# Mutating an antibody Fv against a Sphingomonas STAS/SEC14 domain-containing protein

Target sequence: MYSITTEPARKLVRLKLMGMLSREQVAALYHEEHLAIRAMHCRPGDHLCIVDLTECPLQLQDVANAFQLGIKSDAKAKRLAMFTGQALGRMQARRIARERDEVMIFERREEAEAWLFADEARSAA

Starting Fv: VH: EVQLVESGGGVVQPGRSLRLSCAASGFTISDSDMHWVRQAPGRGLEWVAVIWVIFDVQHYVDSVKGRFTISRDNSKNTLYLQMNSLRAEDTAVYFCASINLLDPENFDYWGQGTLVTVSS VL: DIQMTQSPSSLSASVGDRVTITCRASQSGISIVNWYQQKPGKAPNLLIFAFSDLQSGVPSRFSGSGSGTEFTLTISSLQPEDFAAYYCLQLTAYPNTFGQGTRLEIK

Here is the predicted structure of the unmutated complex.
């Protein structure tokens, strides 16, 4: 199961993954993400993305492969943060996203948000 | 110098089959969602089908479900529409189109169409 | 299915006029609407994507706006080459759907 929400003023996509996914859900997730990015009028590299993996167990290999294939066609973000407290979950996320330089993986939500919104923090200082 | 060239149209009797082809050059069809759109003579545009980049997921307009199949052969850079159990209301010019939600400036391309006429 | 009701169905106008064409969606939540121009015997050409973004190479006299259920294409100063049919296409929901079209004639 997954959810997608946006914050257009921040050009932000919020994605949460929950439980075991199917290949069909992975395809739908990428398509809905593309709709969300387009609805914010973002060009490639404009948007921010945060992925909550805290309720996402280690996925079976066929689903992990599906994510890996999908990420090749996915829109490049300005920055994309993922977070989970589970070490094996972080290892799987790094393997899936290893070809994307704009992706960082964190243990905690606060660390992910601090990195993701660094431009806002710099302007406030 | 992107080109999409449709072929395989013609005159057929109701109940027969045709396969349309759309040969692409100047871009790779696996990089964009590919669509078929049709236009009956003197009528407006009607969306028919899509095949997604992501896992070749397919969607169809209800009037063609179970009769038409969209597919592609990436090694030939070619999109197909298999049309079975053709009906008179399927008579139209069929366009293939690349329509990309993420980068429409680089991936909105259309062919010039191929005519399918279904008549007894 | 989302119906896109396009109006007017045909329109005559003079060079220099401001022209407005509207598509109304049968449901709310439509966020991705493209506008296409089609000249006789030719394939459609993209003018506007995501209801308001101008395609590269399209003259700035074309603009799009809208939200919710109502989407508008505007030509601010009609030119002779703008004689064509115009279609909206929603890409938010499947099946994707076109409006019925608007034939624009220049007098």
């Amino acid at each position: 199961m997954y959810s997608i929400t946006t914050e257009p003023a921040r050009k932000l996509v919020r994605l949460k993954l929950m439980g075991m996914l199917s290949r069909e859900q992975v395809a739908a997730l990428y398509h809905e993400e593309h709709l969300a990015i387009r609805a914010m009028h973002c060009r490639p590299g404009d948007h921010l993305c945060i992925v909550d993996l805290t309720e996402c167990p280690l996925q079976l290999q066929d689903v992990a492969n599906a994510f890996q294939l999908g990420i090749k066609s996915d829109a490049k973000a300005k920055r994309l943060a993922m977070f989970t407290g589970q070490a094996l979950g972080r290892m799987q996320a790094r393997r899936i996203a290893r070809e994307r330089d704009e992706v960082m993986i964190f243990e905690r939500r606060e660390e992910a948000e601090a990195w993701l919104f660094a431009d806002e923090a710099r302007s406030a200082a | 110098e992107v080109q999409l060239v449709e072929s395989g149209g013609g005159v057929v009797q109701p109940g027969r089959s045709l396969r349309l082809s759309c040969a692409a050059s100047g871009f790779t069809i696996s990089d964009s969602d590919m669509h078929w759109v049709r236009q009956a003579p003197g009528r407006g545009l009607e969306w028919v089908a899509v095949i997604w980049v992501i896992f070749d997921v397919q969607h169809y307009v209800d009037s063609v479900k179970g009769r038409f199949t969209i597919s592609r052969d990436n090694s030939k850079n070619t999109l197909y529409l298999q049309m079975n159990s053709l009906r008179a209301e399927d008579t139209a010019v069929y366009f293939c189109a690349s329509i990309n939600l993420l980068d429409p400036e680089n991936f909105d391309y259309w062919g010039q169409g191929t005519l399918v006429t279904v008549s007894s | 299915d989302i119906q896109m009701t396009q109006s007017p169905s045909s329109l005559s106008a003079s060079v220099g006029d401001r022209v407005t064409i509207t598509c109304r969606a049968s449901q709310s939540g439509i966020s991705i609407v493209n506008w296409y121009q089609q000249k006789p015997g030719k394939a459609p050409n993209l003018l506007i994507f995501a209801f308001s973004d101008l395609q590269s190479g399209v003259p700035s006299r074309f603009s799009g706006s809208g939200s919710g259920t109502e989407f508008t294409l505007t030509i601010s100063s009609l030119q002779p080459e703008d004689f064509a049919a115009y279609y909206c296409l929603q890409l938010t929901a499947y099946p994707n759907t076109f409006g019925q079209g608007t034939r624009l004639e220049i007098k």

The site is largely helical, running from A27 through H31 and L35 to A39, with A66 and L69 nearby and H41 and R43 in a loop. Binder residues carry H: (heavy) or L: (light), and target residues have no prefix. Numbering is sequential along each chain. All structures and binding outcomes here are computed, not measured.

## L:T92G/L:A93V

Problem: In CDR-L3, L:T92 grazes L35 and L:A93 makes no stable contact. Say we introduce L:T92G/L:A93V. Gain, loss, or no real change?

Solution: A predicted gain, and this mutant becomes the running best. Neither position adds a contact, but L:S31 and L:I32 now meet L35 and H:L101 meets H34, while L:F51 leaves H41. Neighbouring loops may settle better against the helix, though neither mutation can be credited alone.

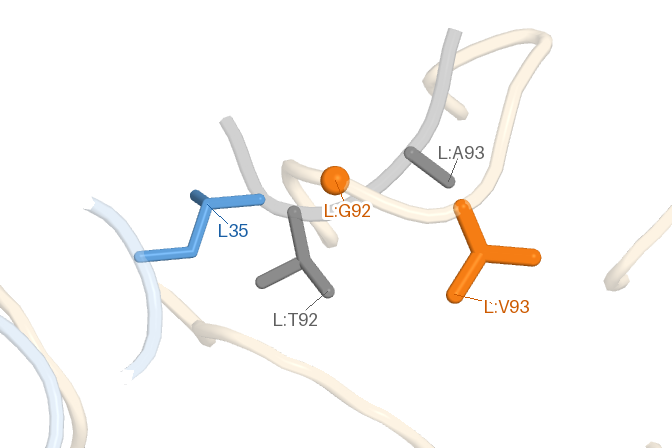
L:T92G/L:A93V beside L35, with old side chains gray, new ones orange and target residues blue. The close-ups each come from a single predicted structure, whose polar contacts are dashed; the discussion ignores those that don't recur across predictions.

## H:F55Y/L:L91F

Problem: H:F55 in CDR-H2 lies against V26, A27, A66, L69 and G70, while L:L91 brushes L35. Can you tell whether H:F55Y/L:L91F damages the interface?

Solution: Yes, predicted binding suffers greatly. The tyrosine hydrogen-bonds to the A66 backbone but loses V26 and G70. L:F91 still only brushes L35, and H:L101 leaves H34. A hydroxyl may suit this nonpolar patch poorly, but the bulkier L:F91 could also be responsible.

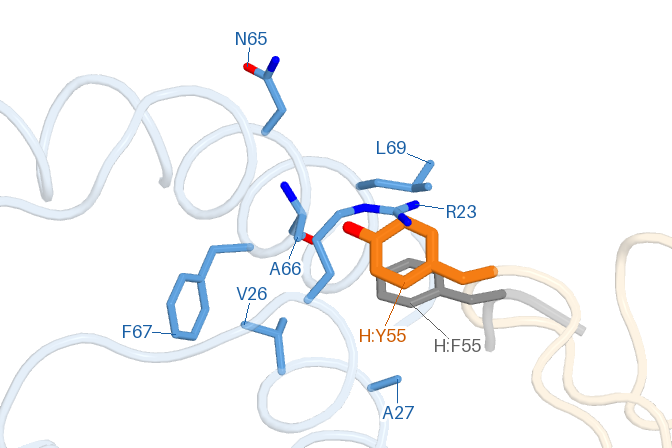
H:F55Y with nearby V26, A27, A66 and L69.

## L:Y94S

Problem: L:Y94 in CDR-L3 hydrogen-bonds to H31. Describe the change in predicted affinity from L:Y94S.

Solution: Predicted affinity rises, giving a new running best. Serine makes no lasting target contact, so contacts do not explain the gain. Perhaps accommodating the large ring costs more than its hydrogen bond returns.

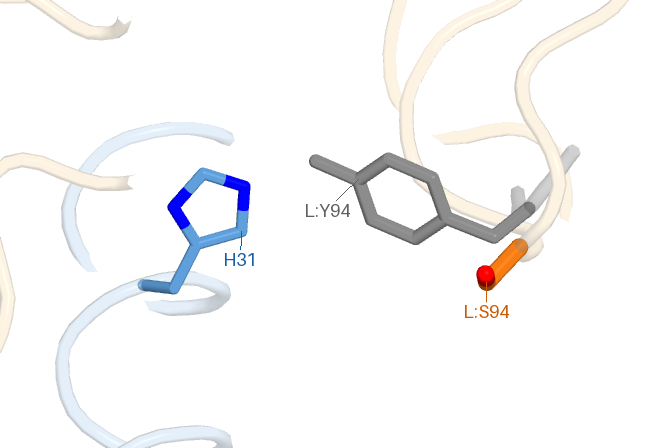
L:Y94S near H31.

## H:L102F

Problem: H:L102 in CDR-H3 rests against H34 and A75. What's the verdict on H:L102F?

Solution: Unfavourable, with much weaker predicted binding. Phenylalanine keeps both partners and adds S73 and D74, while H:P104 reaches P44. More contact need not mean a better fit: the rigid ring probably suits this space less well than branched leucine.

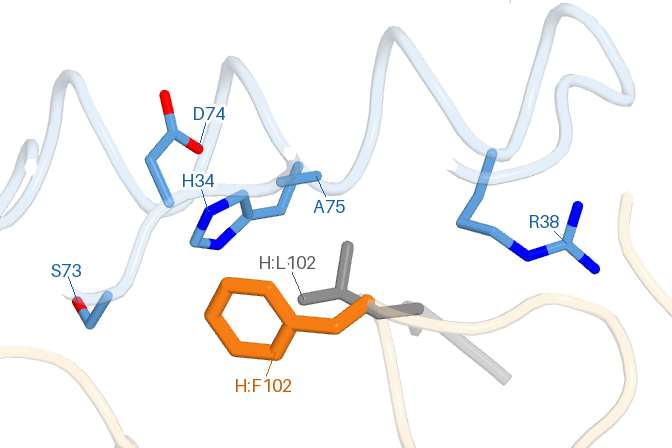
H:L102F among H34, R38, S73, D74 and A75.

## L:D53G/L:P95Q

Problem: L:D53 in CDR-L2 touches and hydrogen-bonds to H41, while L:P95 in CDR-L3 has no stable contact. Does L:D53G/L:P95Q hurt binding?

Solution: No, it is predicted to help, and both mutations join the running best. Glycine barely reaches H41, and glutamine makes no steady contact. However, framework residue L:F49 now packs against H41, the L:A50 backbone hydrogen-bonds to it, and L:V93 meets A28. Removing aspartate may let H41 settle against the light chain, although losing the proline could also matter.

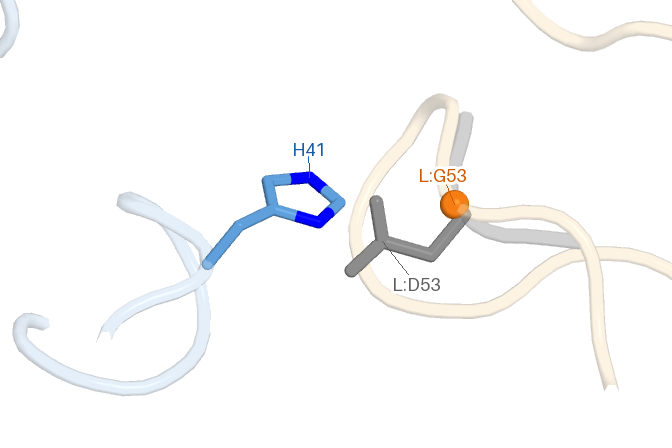
L:D53G beside H41.

## H:F55P/H:L102F

Problem: H:F55 covers R23, V26, A27, A66, L69 and G70, and H:L102 touches H34 and A75. Say we make H:F55P/H:L102F. Gain, loss, or no real change?

Solution: A large predicted loss. Proline retains only A27, and H:F102 touches H34 and S73. H:I54 loses Y30 and H:W52 its hydrogen bond to H31, although L:I30 gains contacts. Proline probably cannot fill the ring's place, but H:L102F is very damaging alone, so proline's share is unknown.

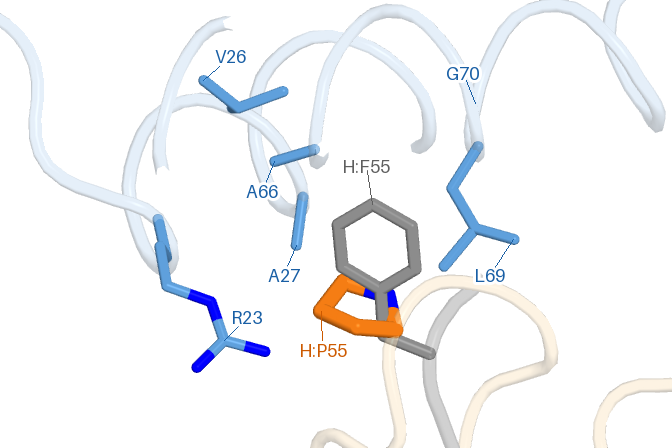
H:F55P with R23, V26, A27, A66, L69 and G70.

## L:G53A

Problem: L:G53 barely reaches H41. Can you tell whether L:G53A damages the interface?

Solution: No, predicted binding holds, and the running best keeps glycine. The new methyl group packs against H41 while L:F49 loses that contact, apparently an even trade.

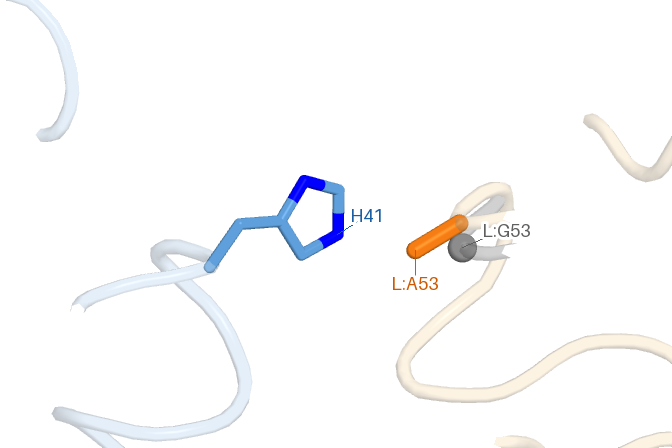
L:G53A beside H41.

## L:I32L

Problem: L:I32 in CDR-L1 sits against L35, R38 and A39. Describe the change in predicted affinity from L:I32L.

Solution: Predicted affinity holds steady, so the running best stands. Leucine keeps L35 and R38 but loses A39. Nonpolar coverage seems to matter more here than exact branching.

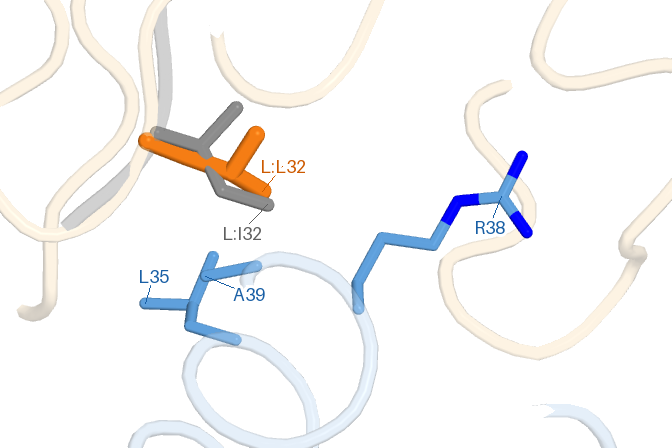
L:I32L against L35, R38 and A39.

## L:S52T/L:V93A

Problem: L:S52 in CDR-L2 grazes H41, and L:V93 touches A28 and E32. What's the verdict on L:S52T/L:V93A?

Solution: Neutral in the prediction, and neither mutation is kept. Threonine still grazes H41, while alanine retains only E32. Valine's contact with A28 appears dispensable.

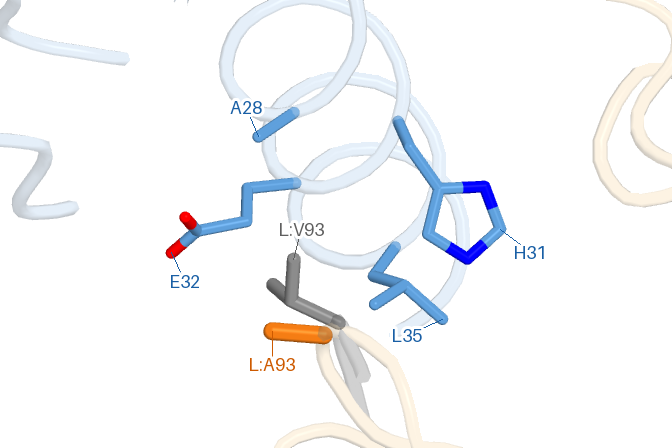
L:V93A near A28, H31, E32 and L35.

## H:P104E

Problem: H:P104 in CDR-H3 leans against R43. Does H:P104E hurt binding?

Solution: No, predicted binding is essentially unchanged, and proline stays. Glutamate forms a salt bridge with R43 and touches P44, while H:L101 and H:N106 gain contacts with R38. The cost of desolvating the charges and loosening the loop may cancel these additions.

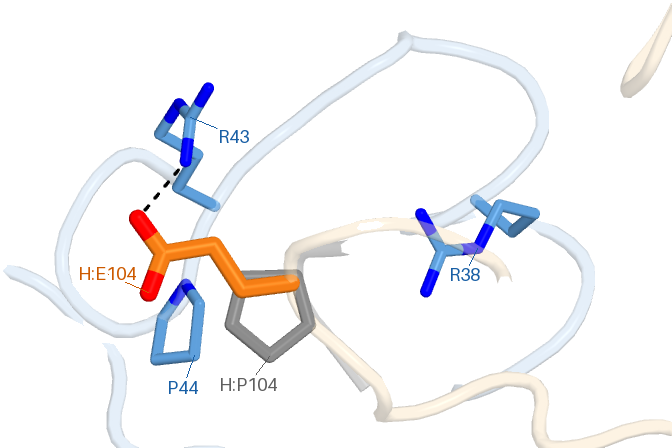
H:P104E with R38, R43 and P44.

## H:I54D/H:L102P

Problem: H:I54 in CDR-H2 packs against A27, Y30 and H34, and H:L102 against H34 and A75. Say we introduce H:I54D/H:L102P. Gain, loss, or no real change?

Solution: A predicted loss. Aspartate only skims H34, and proline has no stable contact. H:L101 also leaves H34, and the H:D103 backbone loses its hydrogen bond to R38, although L:I30 gains contacts. Stripping nonpolar packing from around H34 is the likely cause, but the two mutations cannot be separated.

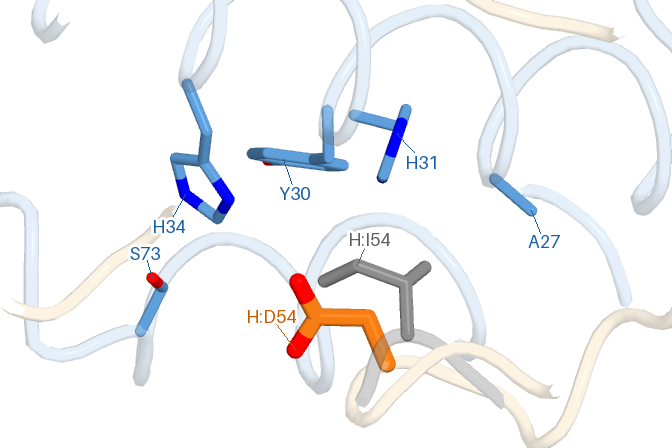
H:I54D near A27, Y30, H31 and H34.

## H:E105Q/L:I32F

Problem: H:E105 in CDR-H3 now barely reaches R43, and L:I32 contacts L35, R38 and A39. Can you tell whether H:E105Q/L:I32F damages the interface?

Solution: No, predicted binding holds, and the running best stands. Glutamine makes no steady contact, while phenylalanine keeps all of isoleucine's partners. H31 exchanges a hydrogen bond with H:W52 for one with the L:G92 backbone. L:32 seems to have room for a ring, and the charge at H:105 appears unnecessary.

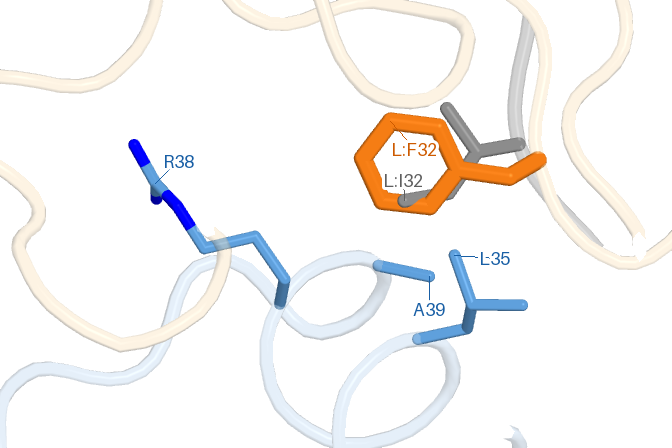
L:I32F against L35, R38 and A39.

## H:V53A/L:G53L

Problem: H:V53 in CDR-H2 brushes S73, and L:G53 brushes H41. Describe the change in predicted affinity from H:V53A/L:G53L.

Solution: Predicted affinity stays level, and neither mutation is kept. Alanine loses S73, while leucine packs against H41. CDR-H3 gains backbone hydrogen bonds to R38 and R43, but H:W52 loses its bond to H31 and H:F55 leaves G70. Since L:53 accepts leucine, the earlier gain probably does not depend on glycine's small size alone.

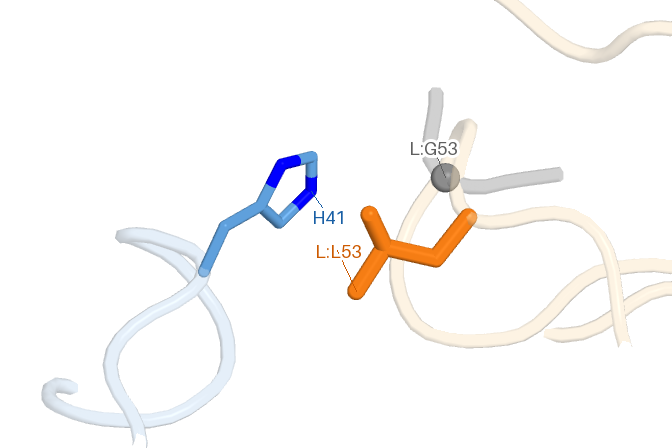
L:G53L beside H41.

## H:E105L/L:S31T

Problem: H:E105 skims R43, and L:S31 in CDR-L1 rests on L35. What's the verdict on H:E105L/L:S31T?

Solution: Neutral. Predicted binding is unchanged, as is the running best. Leucine makes no lasting contact, and threonine leaves L35 and just grazes A39. L:I30 picks up E32, L35 and A36, which may compensate.

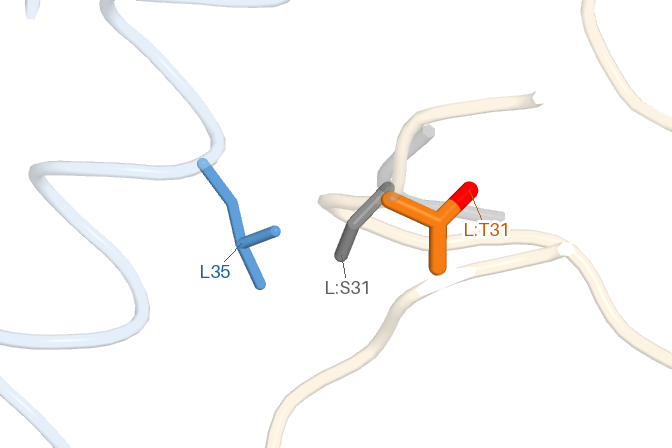
L:S31T near L35.

## L:S52T

Problem: L:S52 makes only glancing contact with H41. Does L:S52T alone hurt binding?

Solution: No, predicted binding is about the same, so serine stays. Threonine hydrogen-bonds to H41, but that bond may merely replace one with water.

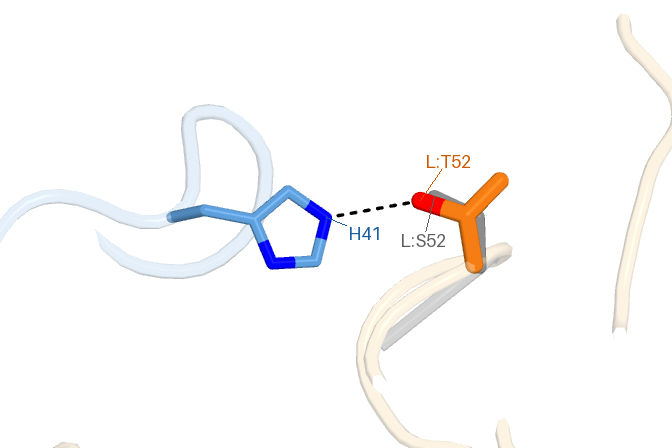
L:S52T beside H41.

## What this target wants

The overall best carries L:D53G/L:T92G/L:A93V/L:Y94S/L:P95Q and an unchanged heavy chain. It is predicted to bind far better than the starting Fv, with a confidently modelled interface.

Final Fv: VH: EVQLVESGGGVVQPGRSLRLSCAASGFTISDSDMHWVRQAPGRGLEWVAVIWVIFDVQHYVDSVKGRFTISRDNSKNTLYLQMNSLRAEDTAVYFCASINLLDPENFDYWGQGTLVTVSS VL: DIQMTQSPSSLSASVGDRVTITCRASQSGISIVNWYQQKPGKAPNLLIFAFSGLQSGVPSRFSGSGSGTEFTLTISSLQPEDFAAYYCLQLGVSQNTFGQGTRLEIK

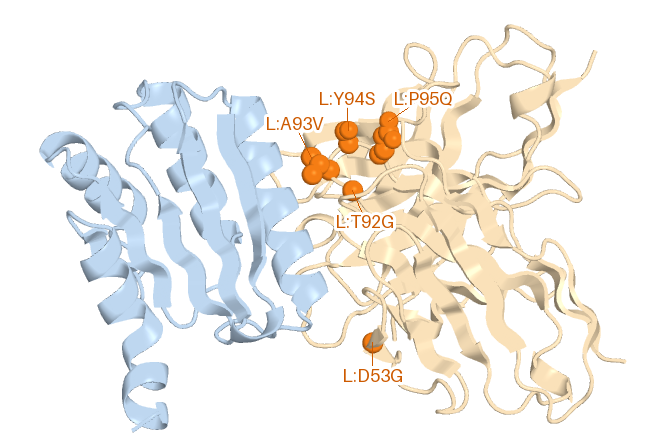
The final complex, with the target pale blue, the binder pale orange and side chains that differ from the start as orange spheres.

The predictions favor a nonpolar heavy-chain core: phenylalanine at H:55 over the patch around V26, A66 and L69, isoleucine at H:54 against Y30 and H34, and leucine at H:102 between H34 and A75. The evidence is firmest for H:102, since the other two change only in double mutants. H:W52 against H31 and H:L101 against H34 and L35 complete this core but are untested.

On the light chain, the predictions favor serine over tyrosine at L:94 and accept isoleucine, leucine or phenylalanine at L:32, over L35 and R38. Near H41, uncharged glycine, alanine and leucine at L:53 fare alike.

The modelled results argue against a ring at H:102, and more tentatively against tyrosine or proline at H:55, aspartate at H:54, proline at H:102 and phenylalanine at L:91. Adding a salt bridge to R43 or a hydrogen bond from L:52 to H41 brings no predicted benefit.